# Sequence changes in a nanobody against SufE

The target is the cysteine desulfuration protein SufE from Lachnospiraceae.

Target sequence: MDPMSMAEVEDDIKNDIAELKEEISQYTFLVECGADLPEYPDRYRKNKYLIPECQVRTWVYAEWKNSRLYIRADSESLPVRGALSFLLEIYQDRSVQEIAEYSCTLLQFEPFTKHYTKEQLDGLKKVLGQFKSFRAENQGSSR

Starting nanobody, numbered sequentially rather than by an antibody scheme: EVQLVESGGGLVQAGGSLRLSCVASGIIWNPFDMAWYRQPPGNERDWVATIIERGPKNADSVKGRFTVSRDNAKNTLYLQMNSLEPEDTATYYCWDFDMDIWGQGTLVTVSS

In silico complex, binder last:
């Protein structure tokens, strides 16, 4: 049975947030979704994987494995973990074609964005930019 | 050290079924993030199916015929393959996302 498309996954996330009418309920939902993040491997808990825009430490590791996107992420901010869980739910194990054909609009969805600072949203925008232009294994920072 | 060992391959006639197993020895960071790939003779390794938090996902070529599942108590990943076709002939490998390791593979041969 095939899973939902990237768009269907994002639509479900947006609907789940929007169904919650009160801001505190939306915030609680964001925090609870952070529990769904996979455990972040210790070998990637390095300063070079920190998102510099986020004042509370937030790590993102992304790599092209077997022509599919591999992502792990973590944050010391509970609501940021929720945001990361949504990005992983949309992008994890997607092919080059799926990613190239998709435009995530979560960062333009006010019921989501109102719960984050400008710096946090800037950090998330950078993370999405990495995924959309994914050539990470060819970037080779040491080159 | 973590190792992955595939089993359950063999010779089967077209239309038949096989169930592949992948047993992991040792600690896996995220046991729900695993995949099956296959390498047909003389070809590159192709994605077949993935199990992750979002649920199972299949390649179009095996949609409706293959089912990936996991038994956490046995630390085992399964691939149930039904309605097998000669084009499914390949060596099947399991793969773990975080450890980025492969098993040695199990050969599936589908005769017409």
């Amino acid at each position: 049975m095939d899973p939902m498309s990237m768009a269907e996954v994002e639509d479900d996330i947006k609907n789940d947030i929007a169904e919650l009418k009160e801001e505190i309920s939306q915030y609680t939902f964001l925090v609870e979704c952070g529990a769904d993040l996979p455990e972040y491997p210790d070998r990637y808990r390095k300063n070079k994987y920190l998102i510099p825009e986020c004042q509370v430490r937030t790590w993102v590791y992304a790599e092209w494995k077997n022509s599919r996107l591999y992502i792990r992420a973590d944050s010391e901010s509970l609501p940021v973990r929720g945001a990361l869980s949504f990005l992983l739910e949309i992008y994890q194990d997607r092919s080059v074609q799926e990613i190239a054909e998709y435009s995530c609009t979560l960062l333009q969805f006010e019921p989501f964005t109102k719960h984050y600072t400008k710096e946090q949203l800037d950090g998330l925008k950078k993370v999405l930019g990495q995924f959309k232009s994914f050539r990470a294994e060819n970037q080779g920072s040491s080159r | 050290e973590v190792q992955l060992v595939e089993s359950g391959g063999g010779l089967v006639q077209a239309g038949g079924s096989l169930r592949l197993s992948c047993v992991a020895s040792g600690i896996i960071w995220n046991p729900f993030d695993m995949a099956w790939y296959r390498q047909p003779p003389g070809n590159e390794r192709d994605w077949v199916a993935t199990i992750i938090e979002r649920g199972p996902k299949n390649a179009d070529s095996v949609k409706g015929r293959f089912t990936v599942s996991r038994d956490n108590a046995k630390n085992t990943l399964y691939l149930q393959m039904n309605s097998l076709e000669p084009e499914d002939t390949a060596t099947y490998y399991c793969w773990d996302f975080d450890m980025d390791i492969w098993g040695q593979g199990t050969l599936v041969t589908v005769s017409s």

All structures and outcomes described here are predicted, and none comes from measurement.

## Candidate 1: I52R and P56Y

The starting nanobody is the initial template, the best design so far. In its CDR2 loop, Ile52 rests against target Gln92 and Pro56 grazes target Pro3. With I52R and P56Y, predicted association is strongly disfavored relative to the template. No reliable pose emerges, and neither change can be blamed individually. Both are dropped.

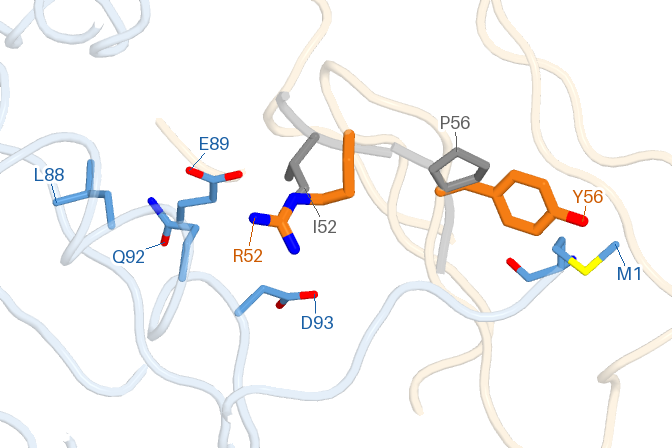
I52R and P56Y overlaid on the template's pose, with old side chains gray, new ones orange, and target residues, including Glu89 and Gln92, blue. Dashes in these pictures mark polar contacts in a single prediction; the text counts only contacts that most of the models share.

## Candidate 2: E53D

Binder Glu53 in CDR2 lies near the like-charged target Asp36. Shortening it with E53D gives a binder predicted to be much looser than the template. The complex is too uncertain to explain why so conservative a change costs so much. Glu53 stays.

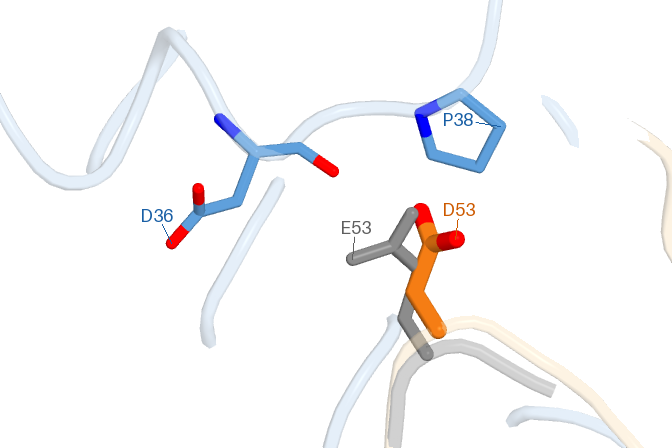
E53D beside target Asp36 and Pro38.

## Candidate 3: D33N and R54P

Binder Asp33 in CDR1 forms a salt bridge with target Arg72, while Arg54 in CDR2 brushes target Met4, Val9 and Glu89. The predicted annotation for D33N with R54P is strongly affinity-reducing, and the template stands. The new contacts are unresolved. Losing the charge pair or constraining the loop with proline could each be responsible.

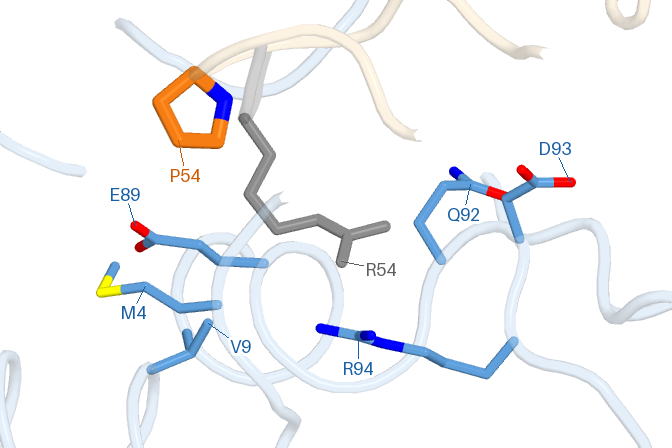
R54P overlaid on the template's pose near target Met4, Val9 and Glu89.

## Candidate 4: D33F

This change replaces only the binder's acidic partner for target Arg72. Compared with the template, D33F produces far looser predicted binding and is discarded. No dependable pose is obtained, but a bulky, uncharged ring cannot keep the salt bridge, which likely contributes.

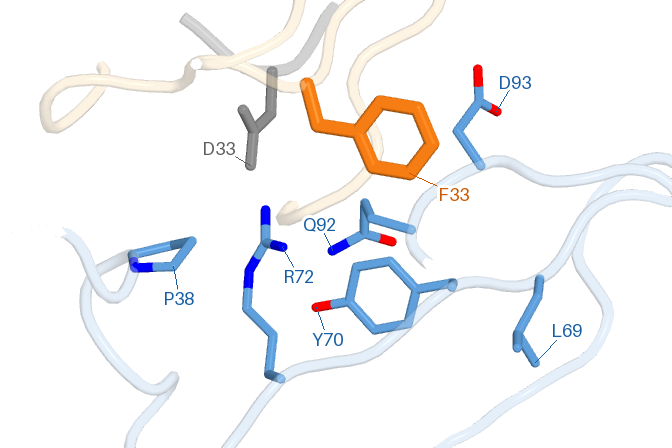
D33F overlaid on the template's pose near target Tyr70 and Arg72.

## Candidate 5: R54G and P56T

Binder Arg54 lightly touches target Met4, Val9 and Glu89, as binder Pro56 does target Pro3. For the binder carrying R54G and P56T, computed association is heavily disfavored, so the template is kept. Its placement is uncertain. Both changes could make CDR2 more flexible, and this comparison does not separate them.

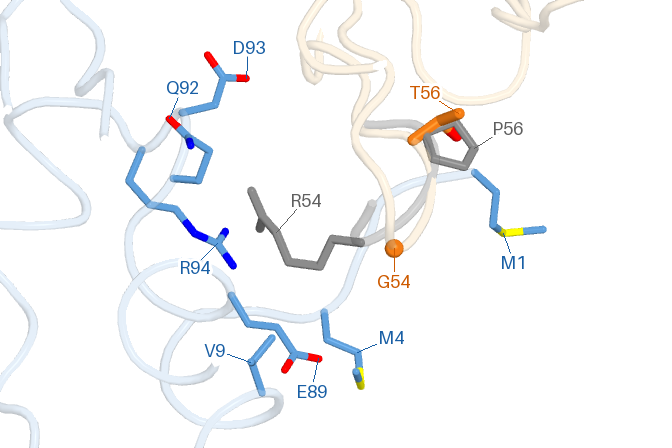
R54G and P56T overlaid on the template's pose near target Met4, Val9 and Glu89.

## Candidate 6: F97I

Binder Phe97 in CDR3 lies against target Tyr70, Gln92 and Asp93, and its backbone hydrogen-bonds to target Lys65. When F97I is evaluated, the binder is predicted to be far looser than the template, and Phe97 stays. No trustworthy pose results, though the site plausibly prefers a flat ring to a branched chain.

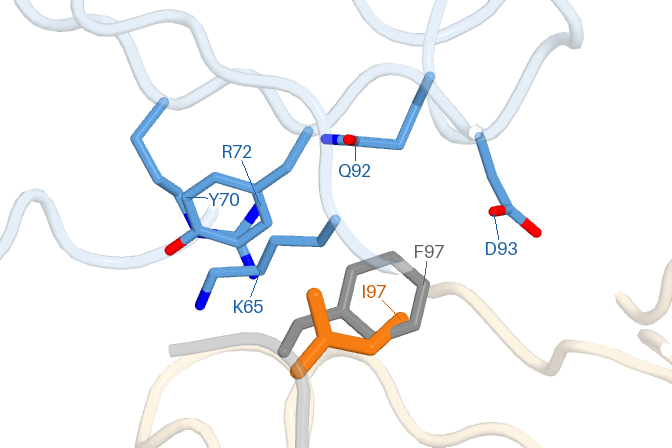
F97I among target Lys65, Tyr70, Gln92 and Asp93.

## Candidate 7: D100W

Binder Asp100 in CDR3 contacts target Lys65 and sits near the like-charged target Glu63. D100W is annotated as sharply affinity-reducing in the prediction and is not retained. Its contacts cannot be assigned. The indole's bulk may cost more than relieving the repulsion gains.

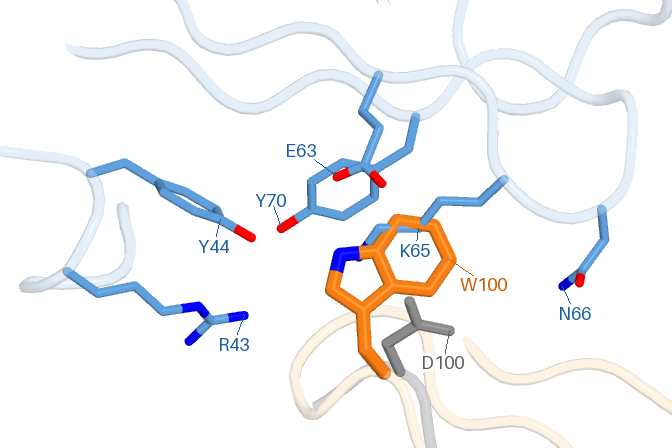
D100W overlaid on the template's pose near target Glu63 and Lys65.

## Candidate 8: D33L and T50S

Binder Asp33 pairs with target Arg72, and Thr50 in CDR2 touches and hydrogen-bonds to target Asp93. Together, D33L and T50S produce much looser modelled binding than the template, and both are dropped. No clear pose is found. Every replacement of Asp33 removes its charge, suggesting a shared cause, while the effect of Ser50 remains unknown.

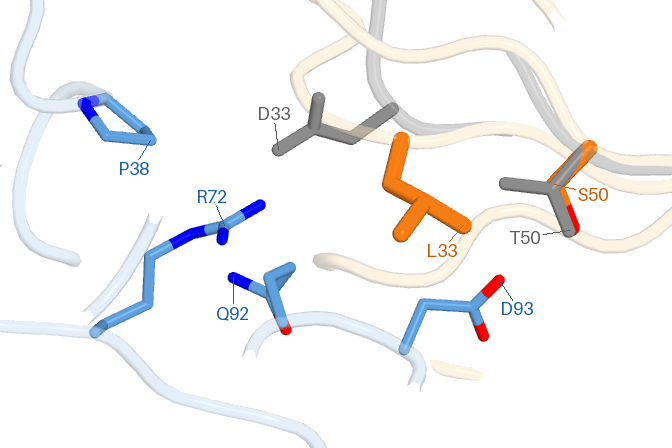
D33L and T50S overlaid on the template's pose near target Arg72 and Asp93.

## Candidate 9: R54Y and D98Y

Binder Arg54 skims target Met4, Val9 and Glu89. Asp98 in CDR3 forms a salt bridge with target Arg72 and hydrogen-bonds to target Tyr70 and, through its backbone, Arg43. With R54Y and D98Y, predicted association is greatly disfavored, leaving the template in place. The geometry is undetermined. Disruption of the Asp98 network is a plausible cause, although Tyr54 may contribute.

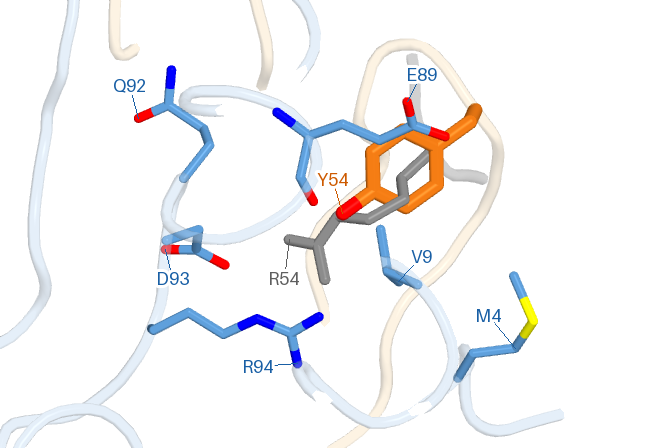
R54Y overlaid on the template's pose near target Met4, Val9 and Glu89.

## Candidate 10: I52N and E53R

Binder Ile52 meets target Gln92, and binder Glu53 neighbors target Asp36. Evaluating I52N with E53R yields a binder expected to be far looser than the template, so neither is kept. There is no credible pose. Any attraction between Arg53 and target Asp36 may be outweighed by arginine's size or by lost nonpolar packing at binder position 52.

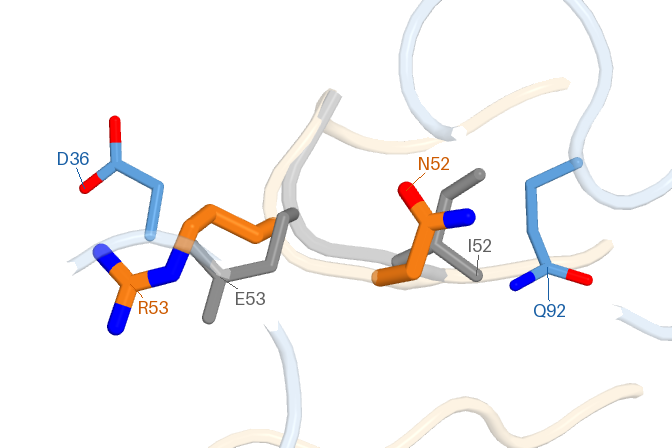
I52N and E53R overlaid on the template's pose near target Asp36 and Gln92.

## Candidate 11: F97Y

This change adds a hydroxyl to the binder ring that rests on target Tyr70, Gln92 and Asp93. The computed annotation for F97Y is strongly affinity-reducing, and Phe97 remains. The pose is unreliable, but together with F97I the result suggests a site sensitive to both shape and added polar bulk.

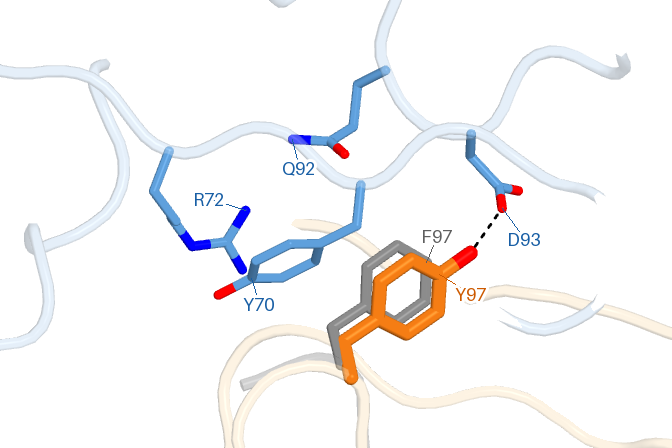
F97Y beside target Tyr70, Arg72, Gln92 and Asp93.

## Candidate 12: P56T

Binder Pro56 makes only glancing contact with target Pro3. Compared with the template, P56T alone produces tighter predicted binding, and this candidate becomes the template. Thr56 still scarcely reaches Pro3, but neighboring binder Lys57 gains packing against target Asp93 and a hydrogen bond to the backbone of target Gln92. Removing proline's constraint may let the loop settle closer. The result also implicates R54G in the loss predicted for candidate 5.

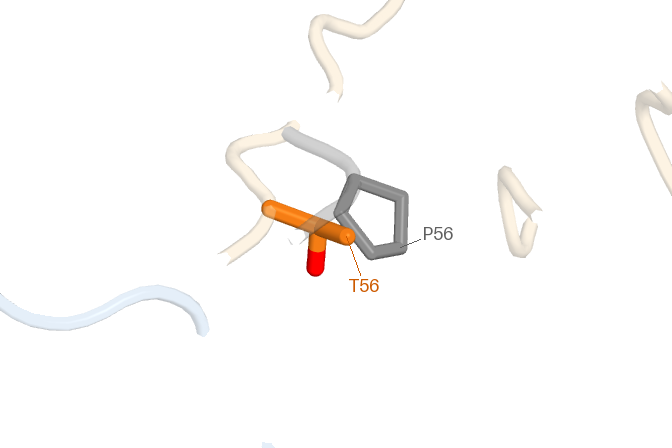
P56T, with no target residue close enough to be drawn.

## Candidate 13: F97Y

In the Thr56 template, binder Phe97 keeps its contacts with target Lys65, Tyr70, Gln92 and Asp93. For the binder carrying F97Y, predicted association is again strongly disfavored, and the change is discarded. Once more the pose is unresolved, and the preference for phenylalanine appears to hold with either residue at binder position 56.

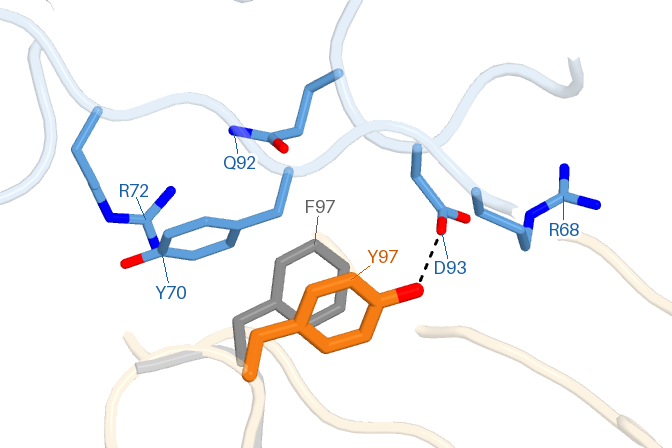
F97Y near target Arg68, Tyr70, Gln92 and Asp93.

## Candidate 14: K57H

Binder Lys57 in CDR2 touches target Pro3 and Asp93, forms a salt bridge with Asp93, and hydrogen-bonds to the target backbone at Gln92 and Asp93. It also lies near the like-charged target Arg68 and Arg94. On evaluation, K57H gives a binder predicted to be tighter than the template, and it is carried forward.

His57 keeps the bond to the Asp93 backbone and lies against Asp93 and Arg94. Binder Thr56 gains a backbone-to-backbone hydrogen bond with target Met4, while binder Asp100 loses contact with target Lys65. A largely neutral ring probably suits this arginine-flanked site well enough to offset the lost salt bridge.

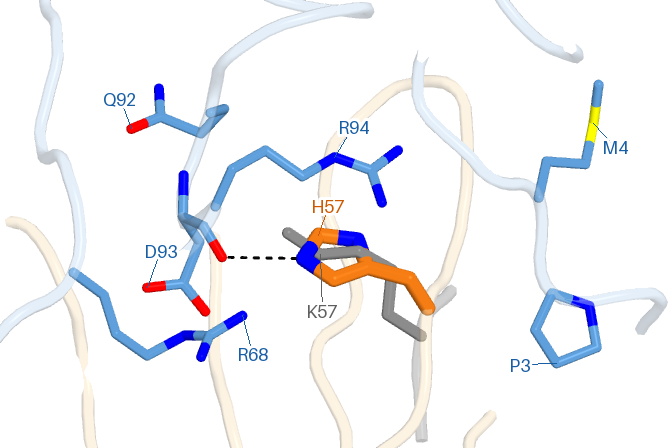
K57H among target Pro3, Arg68, Asp93 and Arg94.

## Candidate 15: I52L and G55Y

In CDR2, binder Ile52 contacts target Gln92, whereas Gly55 has no consistent partner. The predicted annotation for I52L with G55Y is affinity-enhancing, and both join the template.

Leu52 touches target Glu89 as well as Gln92. Tyr55 lies across target Met4, Val9, Asp12, Ile13 and Glu89, hydrogen-bonding to Asp12. The backbones of binder Glu53, Arg54 and Tyr55 now bond to Glu89, and Arg54 trades a salt bridge with target Asp36 for one with target Asp16. Covering a partly nonpolar patch with tyrosine probably helps, although neither change is tested alone.

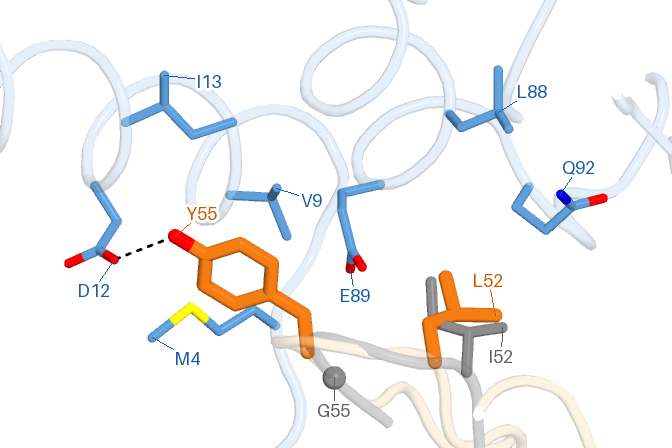
I52L and G55Y near target Met4, Val9, Asp12, Ile13 and Glu89.

## Final design and target preferences

The best design combines I52L, G55Y, P56T and K57H. It is predicted to bind far better than the starting nanobody, and its interface is modelled with confidence.

Final sequence: EVQLVESGGGLVQAGGSLRLSCVASGIIWNPFDMAWYRQPPGNERDWVATILERYTHNADSVKGRFTVSRDNAKNTLYLQMNSLEPEDTATYYCWDFDMDIWGQGTLVTVSS

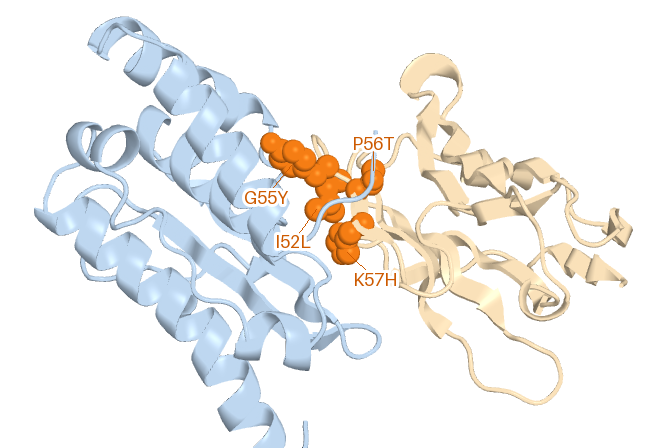
The whole final complex, with the target pale blue, the binder pale orange and side chains that differ from the start as orange spheres.

The predictions favor a binder with acidic residues at positions 33 and 98 to pair with target Arg72, and phenylalanine at 97 against target Tyr70, Gln92 and Asp93. In CDR2, they favor threonine over proline at 56 and histidine over lysine at 57, beside the target's arginines. They also favor aliphatic Leu52 together with aromatic Tyr55, which reaches the target's N-terminal helix while the loop backbone engages target Glu89. Binder Thr50 keeps its hydrogen bond to target Asp93, though its importance is not isolated.

The predictions argue against removing the binder's partners for Arg72, placing isoleucine or tyrosine at 97, shortening Glu53 or putting tryptophan at 100. They also disfavor every candidate that replaces Arg54, although that residue, like Asp98, is only ever changed alongside another.